# Mutating a nanobody against a phage SGNH hydrolase domain protein

Our target is an SGNH hydrolase domain-containing protein from an uncultured Caudovirales phage.

Target sequence: MLECLIVGDSIAVGTSNVKMECESYAKSGINSSNWNKKYKDVNLKSEVVIISLGSNDYKGIDTEKEIKLLRNKVKASRVYWILPAIKPHVQDIVKKVAEENGDIILPITRLQKDGIHPSWAGYKELAEKAK

Starting nanobody, numbered sequentially rather than by an antibody scheme: EVQLVESGGGLVQPGGSLRLSCAASGRTDSLYIMGWFRQAPGQEREFVALIILKNGRTDYSDSAKGRFTISRDNAKNTVYLQMNSLKPEDTGVYFCAAKDFDAGTRPYWGQGTQVTVSS

Computed backbone of the complex, before any changes:
């Protein structure tokens, strides 16, 4: 298995439960601005980095600025973005940032009833695709 | 800090069984997930099985499915790997891993226990 790092919100937490070998910097409910503040000193160097942020961003947060700030600190051979299942504006921002950096988008294909979080099968699929 | 100690490895013939144990000690109250990995000589460490301590949910590698079972005792400080129908390709050092709920967590690793499947 390759060295890996998972960062972000509750979806990152759930993914790290299935991909437990990855080091993780994740907190349920965290928005992109607070993630950057909380983890400002973390070294984001790995072979693989998996990112889930934006689902908890409210309109006062400049999501593009915040996730670019994070992405500029990342040093990795491959970067995966888990696409939020909600907030089309945030989805567009994540796609834009991923495209600009040559990163890979992972859509959530199997959701819980809340329409936000992957089911158990959804988490397993994300973990398997984020090679 | 959390310390993990594996036991139960040994030499067994093909088709045999072994039960590995992993005892966790120290600050175990925040442990969230435990699992087993293995490493054959000259190869990278590979996933075998995991268990989510809160709800008992498990996952297995393709090579482990149907032959291996991960479980925990009710006190939640020990997990087991029951390995049945062992094959020579199961040979390797088996490592216990644990991860706590705290943000910024690296997995804790045990020192490993040797499993050798040979006639």
């Amino acid at each position: 298995m390759l060295e890996c790092l998972i960062v972000g919100d509750s979806i990152a937490v759930g993914t790290s439960n299935v991909k437990m070998e990855c080091e993780s910097y994740a907190k349920s409910g965290i928005n992109s601005s607070n993630w950057n503040k909380k983890y400002k000193d973390v070294n984001l160097k790995s072979e693989v980095v998996i990112i889930s942020l934006g689902s908890n961003d409210y309109k006062g947060i400049d999501t593009e600025k915040e996730i670019k700030l994070l992405r500029n600190k990342v040093k990795a051979s491959r970067v995966y973005w888990i696409l939020p299942a909600i907030k089309p504006h945030v989805q567009d921002i994540v796609k834009k940032v991923a495209e600009e950096n040559g990163d890979i988008i992972l859509p959530i294909t199997r959701l819980q009833k809340d329409g936000i979080h992957p089911s158990w099968a959804g988490y397993k699929e994300l973990a398997e695709k984020a090679k | 800090e959390v310390q993990l100690v594996e036991s139960g490895g040994g030499l067994v013939q093909p088709g045999g069984s072994l039960r590995l144990s992993c005892a966790a000690s120290g600050r175990t109250d925040s442990l969230y997930i435990m699992g087993w990995f293995r490493q054959a000589p000259g190869q990278e460490r590979e996933f075998v099985a995991l268990i989510i301590l809160k709800n008992g949910r498990t996952d297995y590698s393709d090579s482990a499915k149907g032959r291996f079972t991960i479980s925990r005792d009710n006190a939640k400080n020990t997990v087991y790997l029951q390995m049945n129908s062992l094959k020579p390709e199961d040979t390797g050092v088996y490592f216990c891993a644990a991860k706590d709920f705290d943000a910024g967590t690296r997995p804790y690793w045990g020192q490993g226990t040797q499993v050798t499947v040979s006639s």

Every structure and every change in binding here comes from prediction, not experiment.

## 1. I52F

We begin in the binder's CDR2 with I52F, which outperforms the starting design in silico. Isoleucine rests against the target's W120, and phenylalanine keeps that contact while also reaching N17. The broader aromatic ring probably covers this patch more fully. This mutant becomes our baseline, the design we build on and compare against.

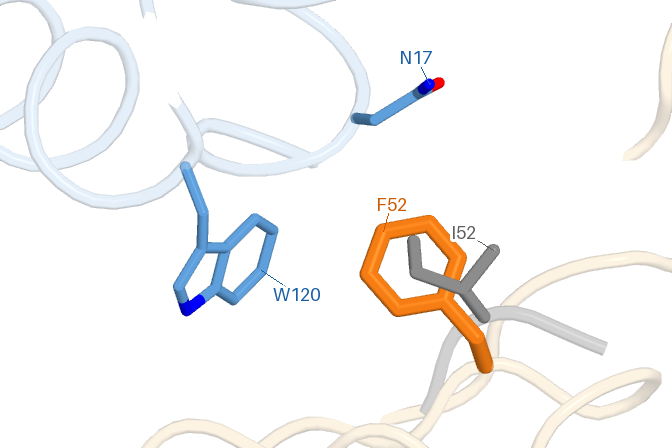
I52F beside target N17 and W120, with the old side chain in gray, the new in orange and target residues in blue. Only one of the repeated predictions is pictured each time, with dashes for its possible hydrogen bonds; some don't hold up in repeat predictions, and the text doesn't count them.

## 2. A97W

A97W, at the base of CDR3, is computed to be strongly unfavorable. The alanine only grazes the target's M20, and with tryptophan the complex can no longer be modelled with confidence. There may be no room for such a large ring, but we have no reliable contacts to check. We keep alanine.

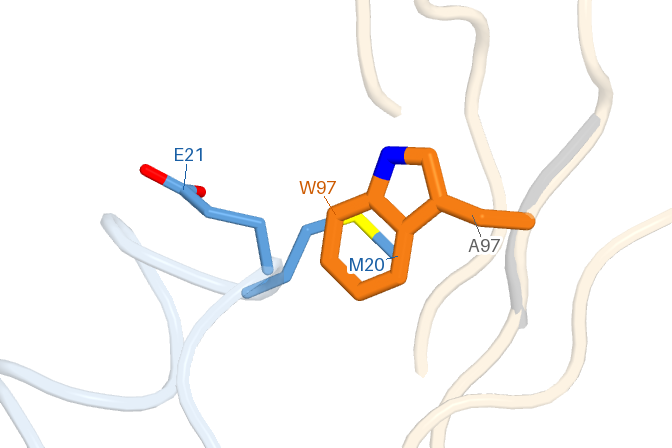
A97W near target M20 and E21, with the mutant overlaid on the baseline's pose.

## 3. G35A, F52L and D59F

Together, G35A, F52L and D59F underperform badly in silico. In CDR1, A35 presses on the target's M20, which glycine only brushed. But L52 gives up target N17 and hardly reaches W120, while F59 stays against W120 without the aspartate's salt bridge to K124.

The whole binder moves. Its D62 takes over the salt bridge and its K99 gains hydrogen bonds to target S16 and N17, but its Y32 loses N17 and its F37 loses M1 and E21. We cannot single out one mutation as the cause, and none is kept.

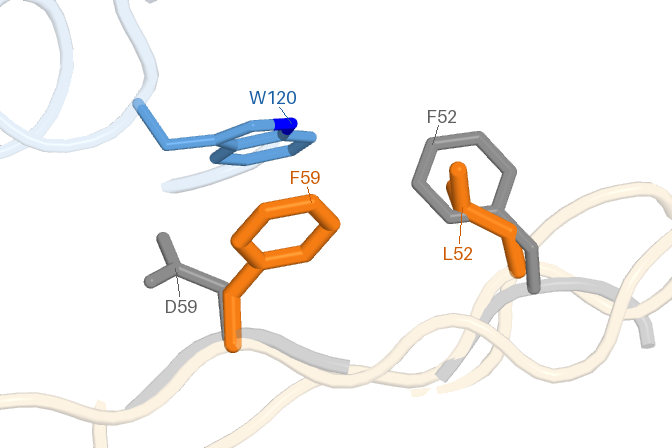
D59F and F52L near target W120, with the old binder overlaid on the new pose.

## 4. G104S and R106N

The CDR3 pair G104S and R106N is computed to be highly unfavorable. In the baseline, G104 makes a backbone-to-backbone hydrogen bond with the target's S24, and R106 forms a salt bridge with neighboring E23. The mutant yields no trustworthy binding arrangement. Losing glycine's flexibility or arginine's charge and reach could each unsettle the loop along this target strand. The baseline stands.

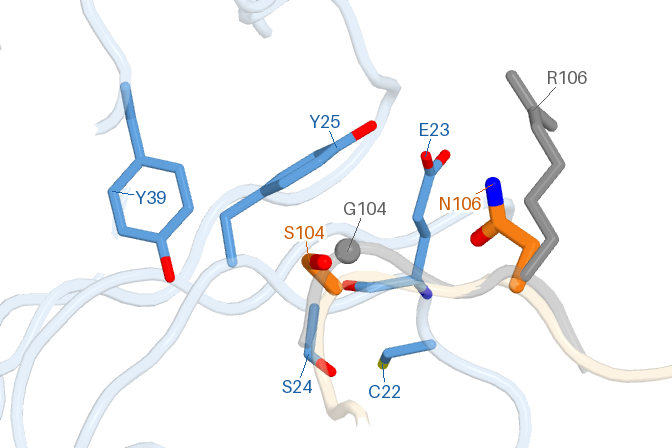
R106N and G104S near target C22, E23, S24, Y25 and Y39, with the mutant overlaid on the baseline's pose.

## 5. I33T and D59S

With I33T and D59S, the mutant performs about as well as the baseline in silico. T33 keeps isoleucine's contact with the target's M20 and now hydrogen-bonds to the backbone of N17. Meanwhile, S59 all but lets go of target W120 and K124, losing the salt bridge, and the binder's K99 loses its bond to the M20 backbone. Gains and losses may cancel, and that salt bridge seems dispensable in this combination. We carry neither mutation forward.

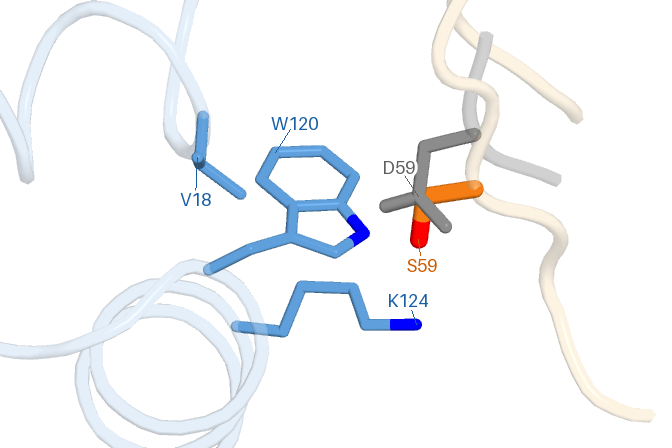
D59S near target V18, W120 and K124.

## 6. L50M, F52L and R57K

Three CDR2 mutations, L50M, F52L and R57K, are together computed to be very unfavorable. M50 trades the target's V18 for W120, L52 keeps W120 but loses N17, and K57 lies against W120 as arginine did. The binder's E44 also loses a hydrogen bond to the backbone of target M1.

Notice that both mutants containing F52L fare poorly. That fits a preference for the aromatic ring, although F52L is never tested alone. We discard all three.

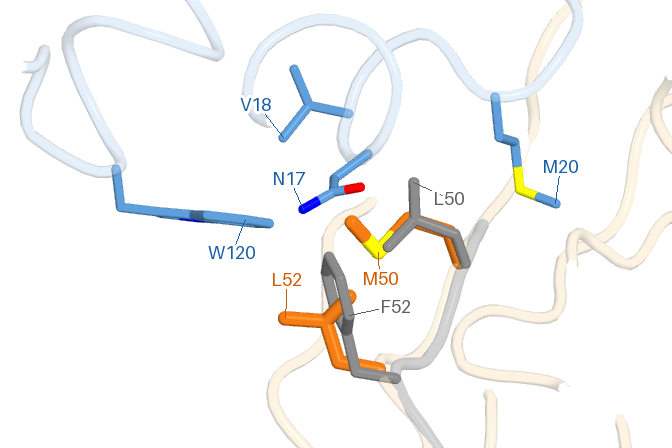
L50M and F52L near target N17, V18, M20 and W120.

## 7. P107V

Back in CDR3, P107V outperforms the baseline in silico. Proline contacts the target's E21, whereas valine contacts both E21 and E23. Nearby, the binder's T105 gains hydrogen bonds to target S24 and its K99 gains one to S16, though framework residues F37, E44 and R45 lose their contacts with target M1.

Replacing proline frees a backbone NH and loosens the chain, which plausibly lets the loop settle against the target strand. V107 joins the baseline.

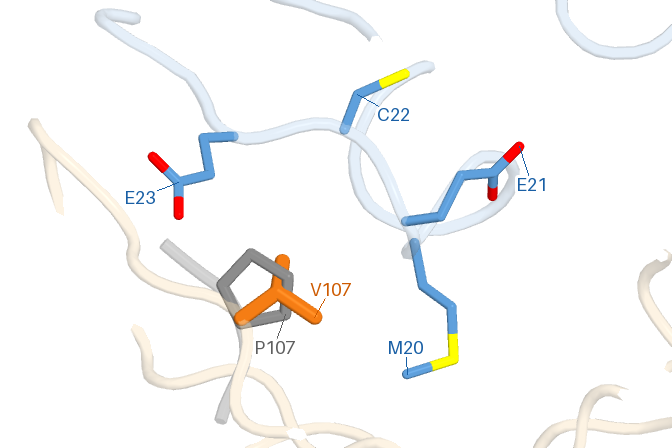
P107V beside target M20, E21, C22 and E23.

## 8. Y32F

Y32F, in CDR1, underperforms sharply in silico. Tyrosine hydrogen-bonds to the target's N17, while phenylalanine, lacking the hydroxyl, simply leans against it. A polar group may suit this spot beside an asparagine, though one contact is a thin explanation for so large a drop. Tyrosine stays.

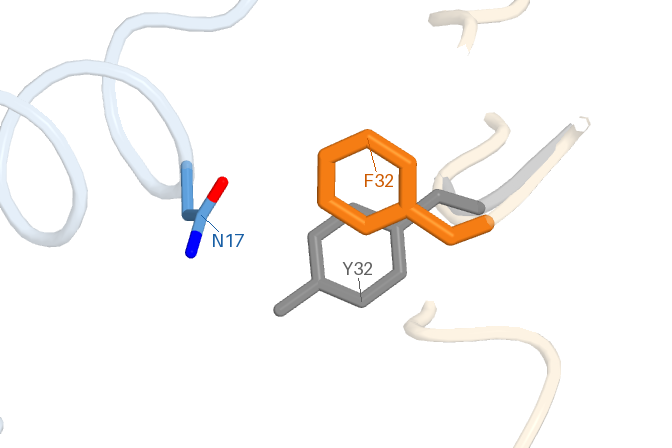
Y32F beside target N17.

## 9. I33Q, M34R and A103L

The combination of I33Q, M34R and A103L is computed to be favorable. Q33 hydrogen-bonds to the backbone of the target's N17 and preserves the contact with M20. R34, like the methionine before it, only skims M20. In CDR3, L103 offers target Y39 a hydrophobic surface that alanine scarcely provided. The binder's F37, R45 and W109 also gain contact with target M1.

The binder's Y32 loses its hydrogen bond to N17 here, so that particular bond is apparently not essential. All three mutations enter the baseline, and we cannot divide the credit.

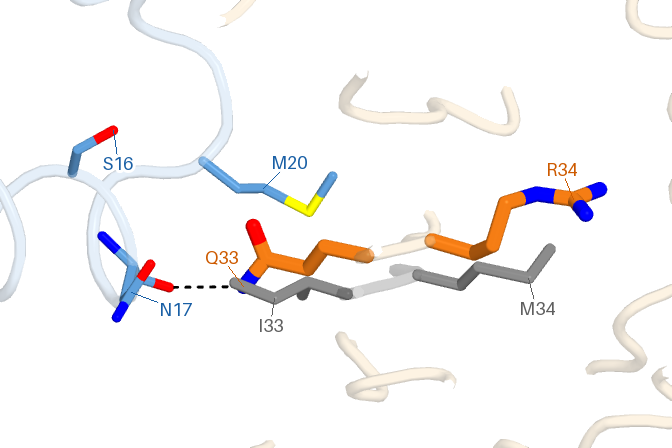
I33Q and M34R near target S16, N17 and M20.

## 10. D102G

In silico, the CDR3 mutation D102G outperforms the baseline. Neither residue makes lasting contact with the target, so the contacts offer no explanation. Glycine might ease the loop's turn, or removing a negative charge might help near the target's E21 and E23, but these are guesses. We keep G102.

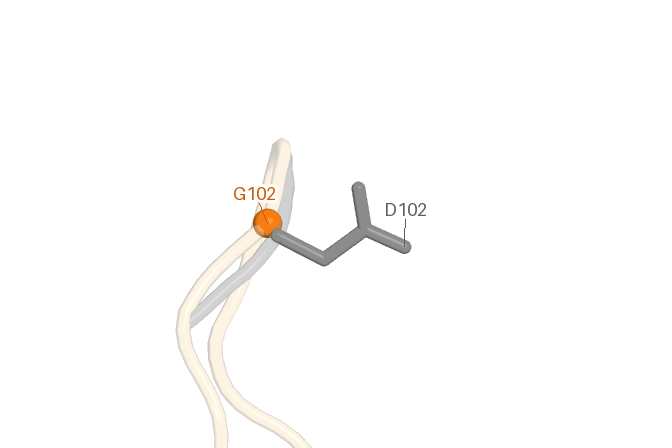
D102G, with no target residue near enough to show.

## 11. K54E

K54E is computed to be essentially neutral. Neither lysine nor glutamate holds a contact with the target from this CDR2 position, which is presumably why reversing the charge matters so little. The baseline keeps lysine.

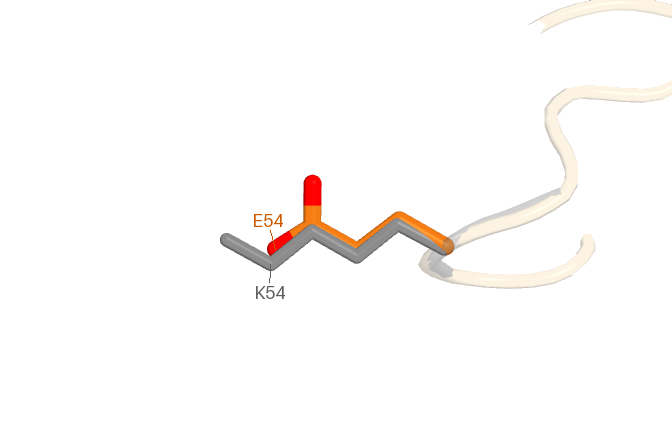
K54E, with no target residue within drawing distance.

## 12. S30G

Next comes S30G, which roughly matches the baseline in silico. This CDR1 position has no persistent target contact before or after, so removing the side chain seems to cost nothing at the interface. Serine remains.

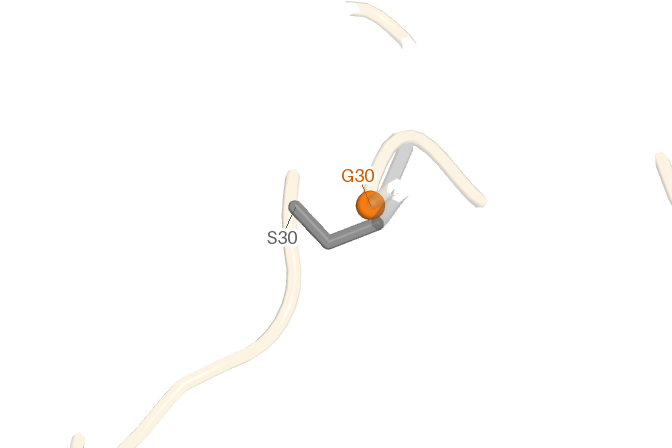
S30G, with no target residue close enough to appear.

## 13. Y32H and R106H

Pairing Y32H with R106H is computed to be markedly unfavorable. By now Y32 only brushes the target's S16 and N17, and histidine just brushes N17. R106 lies along target Y25 and hydrogen-bonds to it, whereas H106 makes those kinds of contact with E23 instead. The binder's V107 also loses target E21.

Shorter and mostly uncharged, histidine may be a poor stand-in for arginine. But Y32F was costly on its own, so either position could be responsible. We keep neither mutation.

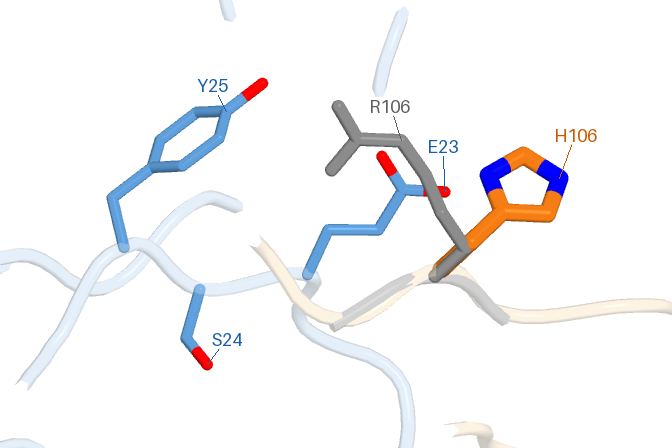
R106H beside target E23, S24 and Y25.

## 14. L31V and D100Q

The mutant carrying L31V in CDR1 and D100Q in CDR3 outperforms the baseline in silico. Neither position engages the target consistently, before or after, but the binder's L103 gains contact with target Y25. The benefit may be indirect, through loop shape or the removal of another negative charge. Both mutations go forward, with their separate effects unknown.

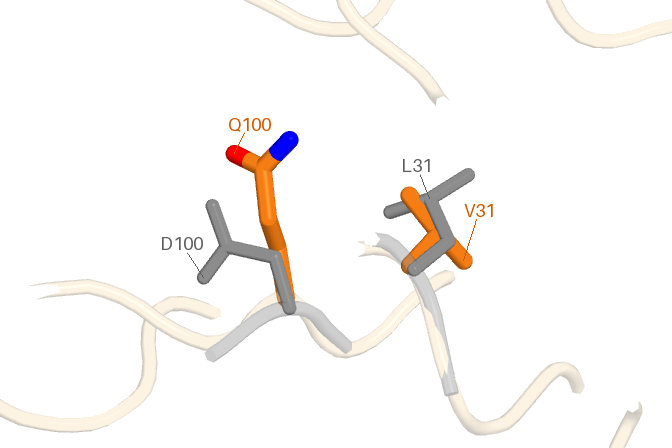
L31V and D100Q, with no target residue near enough to draw.

## 15. G104Y

G104Y underperforms in silico. Glycine lightly touches the target's S24 and Y25, and tyrosine does settle against Y25. However, the binder's L103 loses both Y25 and Y39, and its R106 loses the salt bridge to target E23. The new ring seems to gain its contact at its neighbors' expense. As with the mutant containing G104S, the loop may prefer glycine's flexibility and small size, so G104 stays.

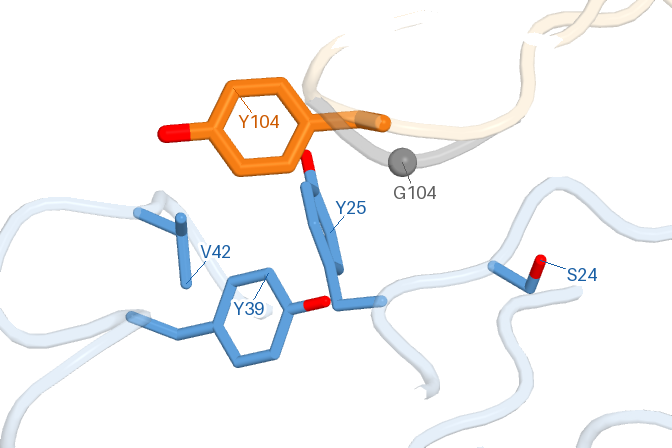
G104Y near target S24, Y25, Y39 and V42.

## What this target wants from a binder

Our best design is mutant 14, carrying L31V, I33Q, M34R, I52F, D100Q, D102G, A103L and P107V. It far outperforms the starting nanobody in silico, and its interface is predicted with confidence.

Final sequence: EVQLVESGGGLVQPGGSLRLSCAASGRTDSVYQRGWFRQAPGQEREFVALIFLKNGRTDYSDSAKGRFTISRDNAKNTVYLQMNSLKPEDTGVYFCAAKQFGLGTRVYWGQGTQVTVSS

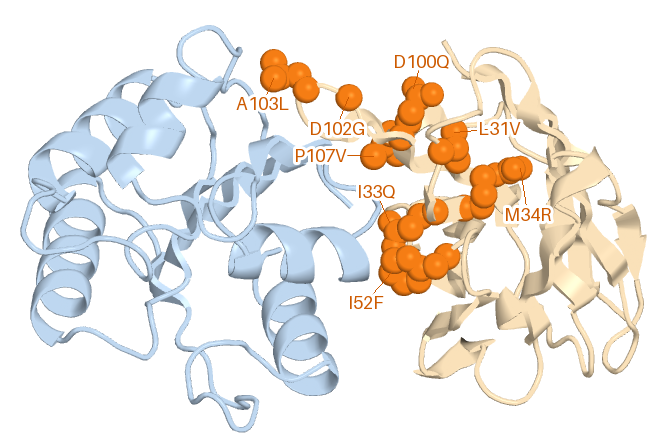
The final complex, with the target in pale blue, the binder in pale orange and side chains changed from the start as orange spheres.

Above all, the predictions favor a CDR3 that follows the target's surface from E21 to Y25. The binder's T105 hydrogen-bonds to S24 through backbone and side chain, and V107 contacts E21 and E23 while bonding to E23 through its backbone. A long, positive R106 reaches both E23 and Y25, and a hydrophobic L103 covers Y25 and Y39. The binder's K99 donates hydrogen bonds to the target backbone at S16, M20 and C22.

Around the target's N17, M20 and W120, the models favor an aromatic F52 bridging N17 and W120, with R57 also against W120 and a hydrophobic L50 against M20. Q33 supplies a polar tip for the N17 backbone, though its own contribution is never isolated. The binder's D59 pairs with target K124 but may be replaceable, and framework residues F37, E44, R45 and W109 gather around target M1 and E21.

The predictions argue against bulk at binder positions 97 and 104, proline at 107, and replacing Y32, even though its final contacts do not show why. Less directly, they discourage shortening F52 or R106. Binder positions 30 and 54 tolerate the changes tried, while removing aspartates from CDR3 accompanies predicted gains, so residues that never hold a contact with the target can still matter.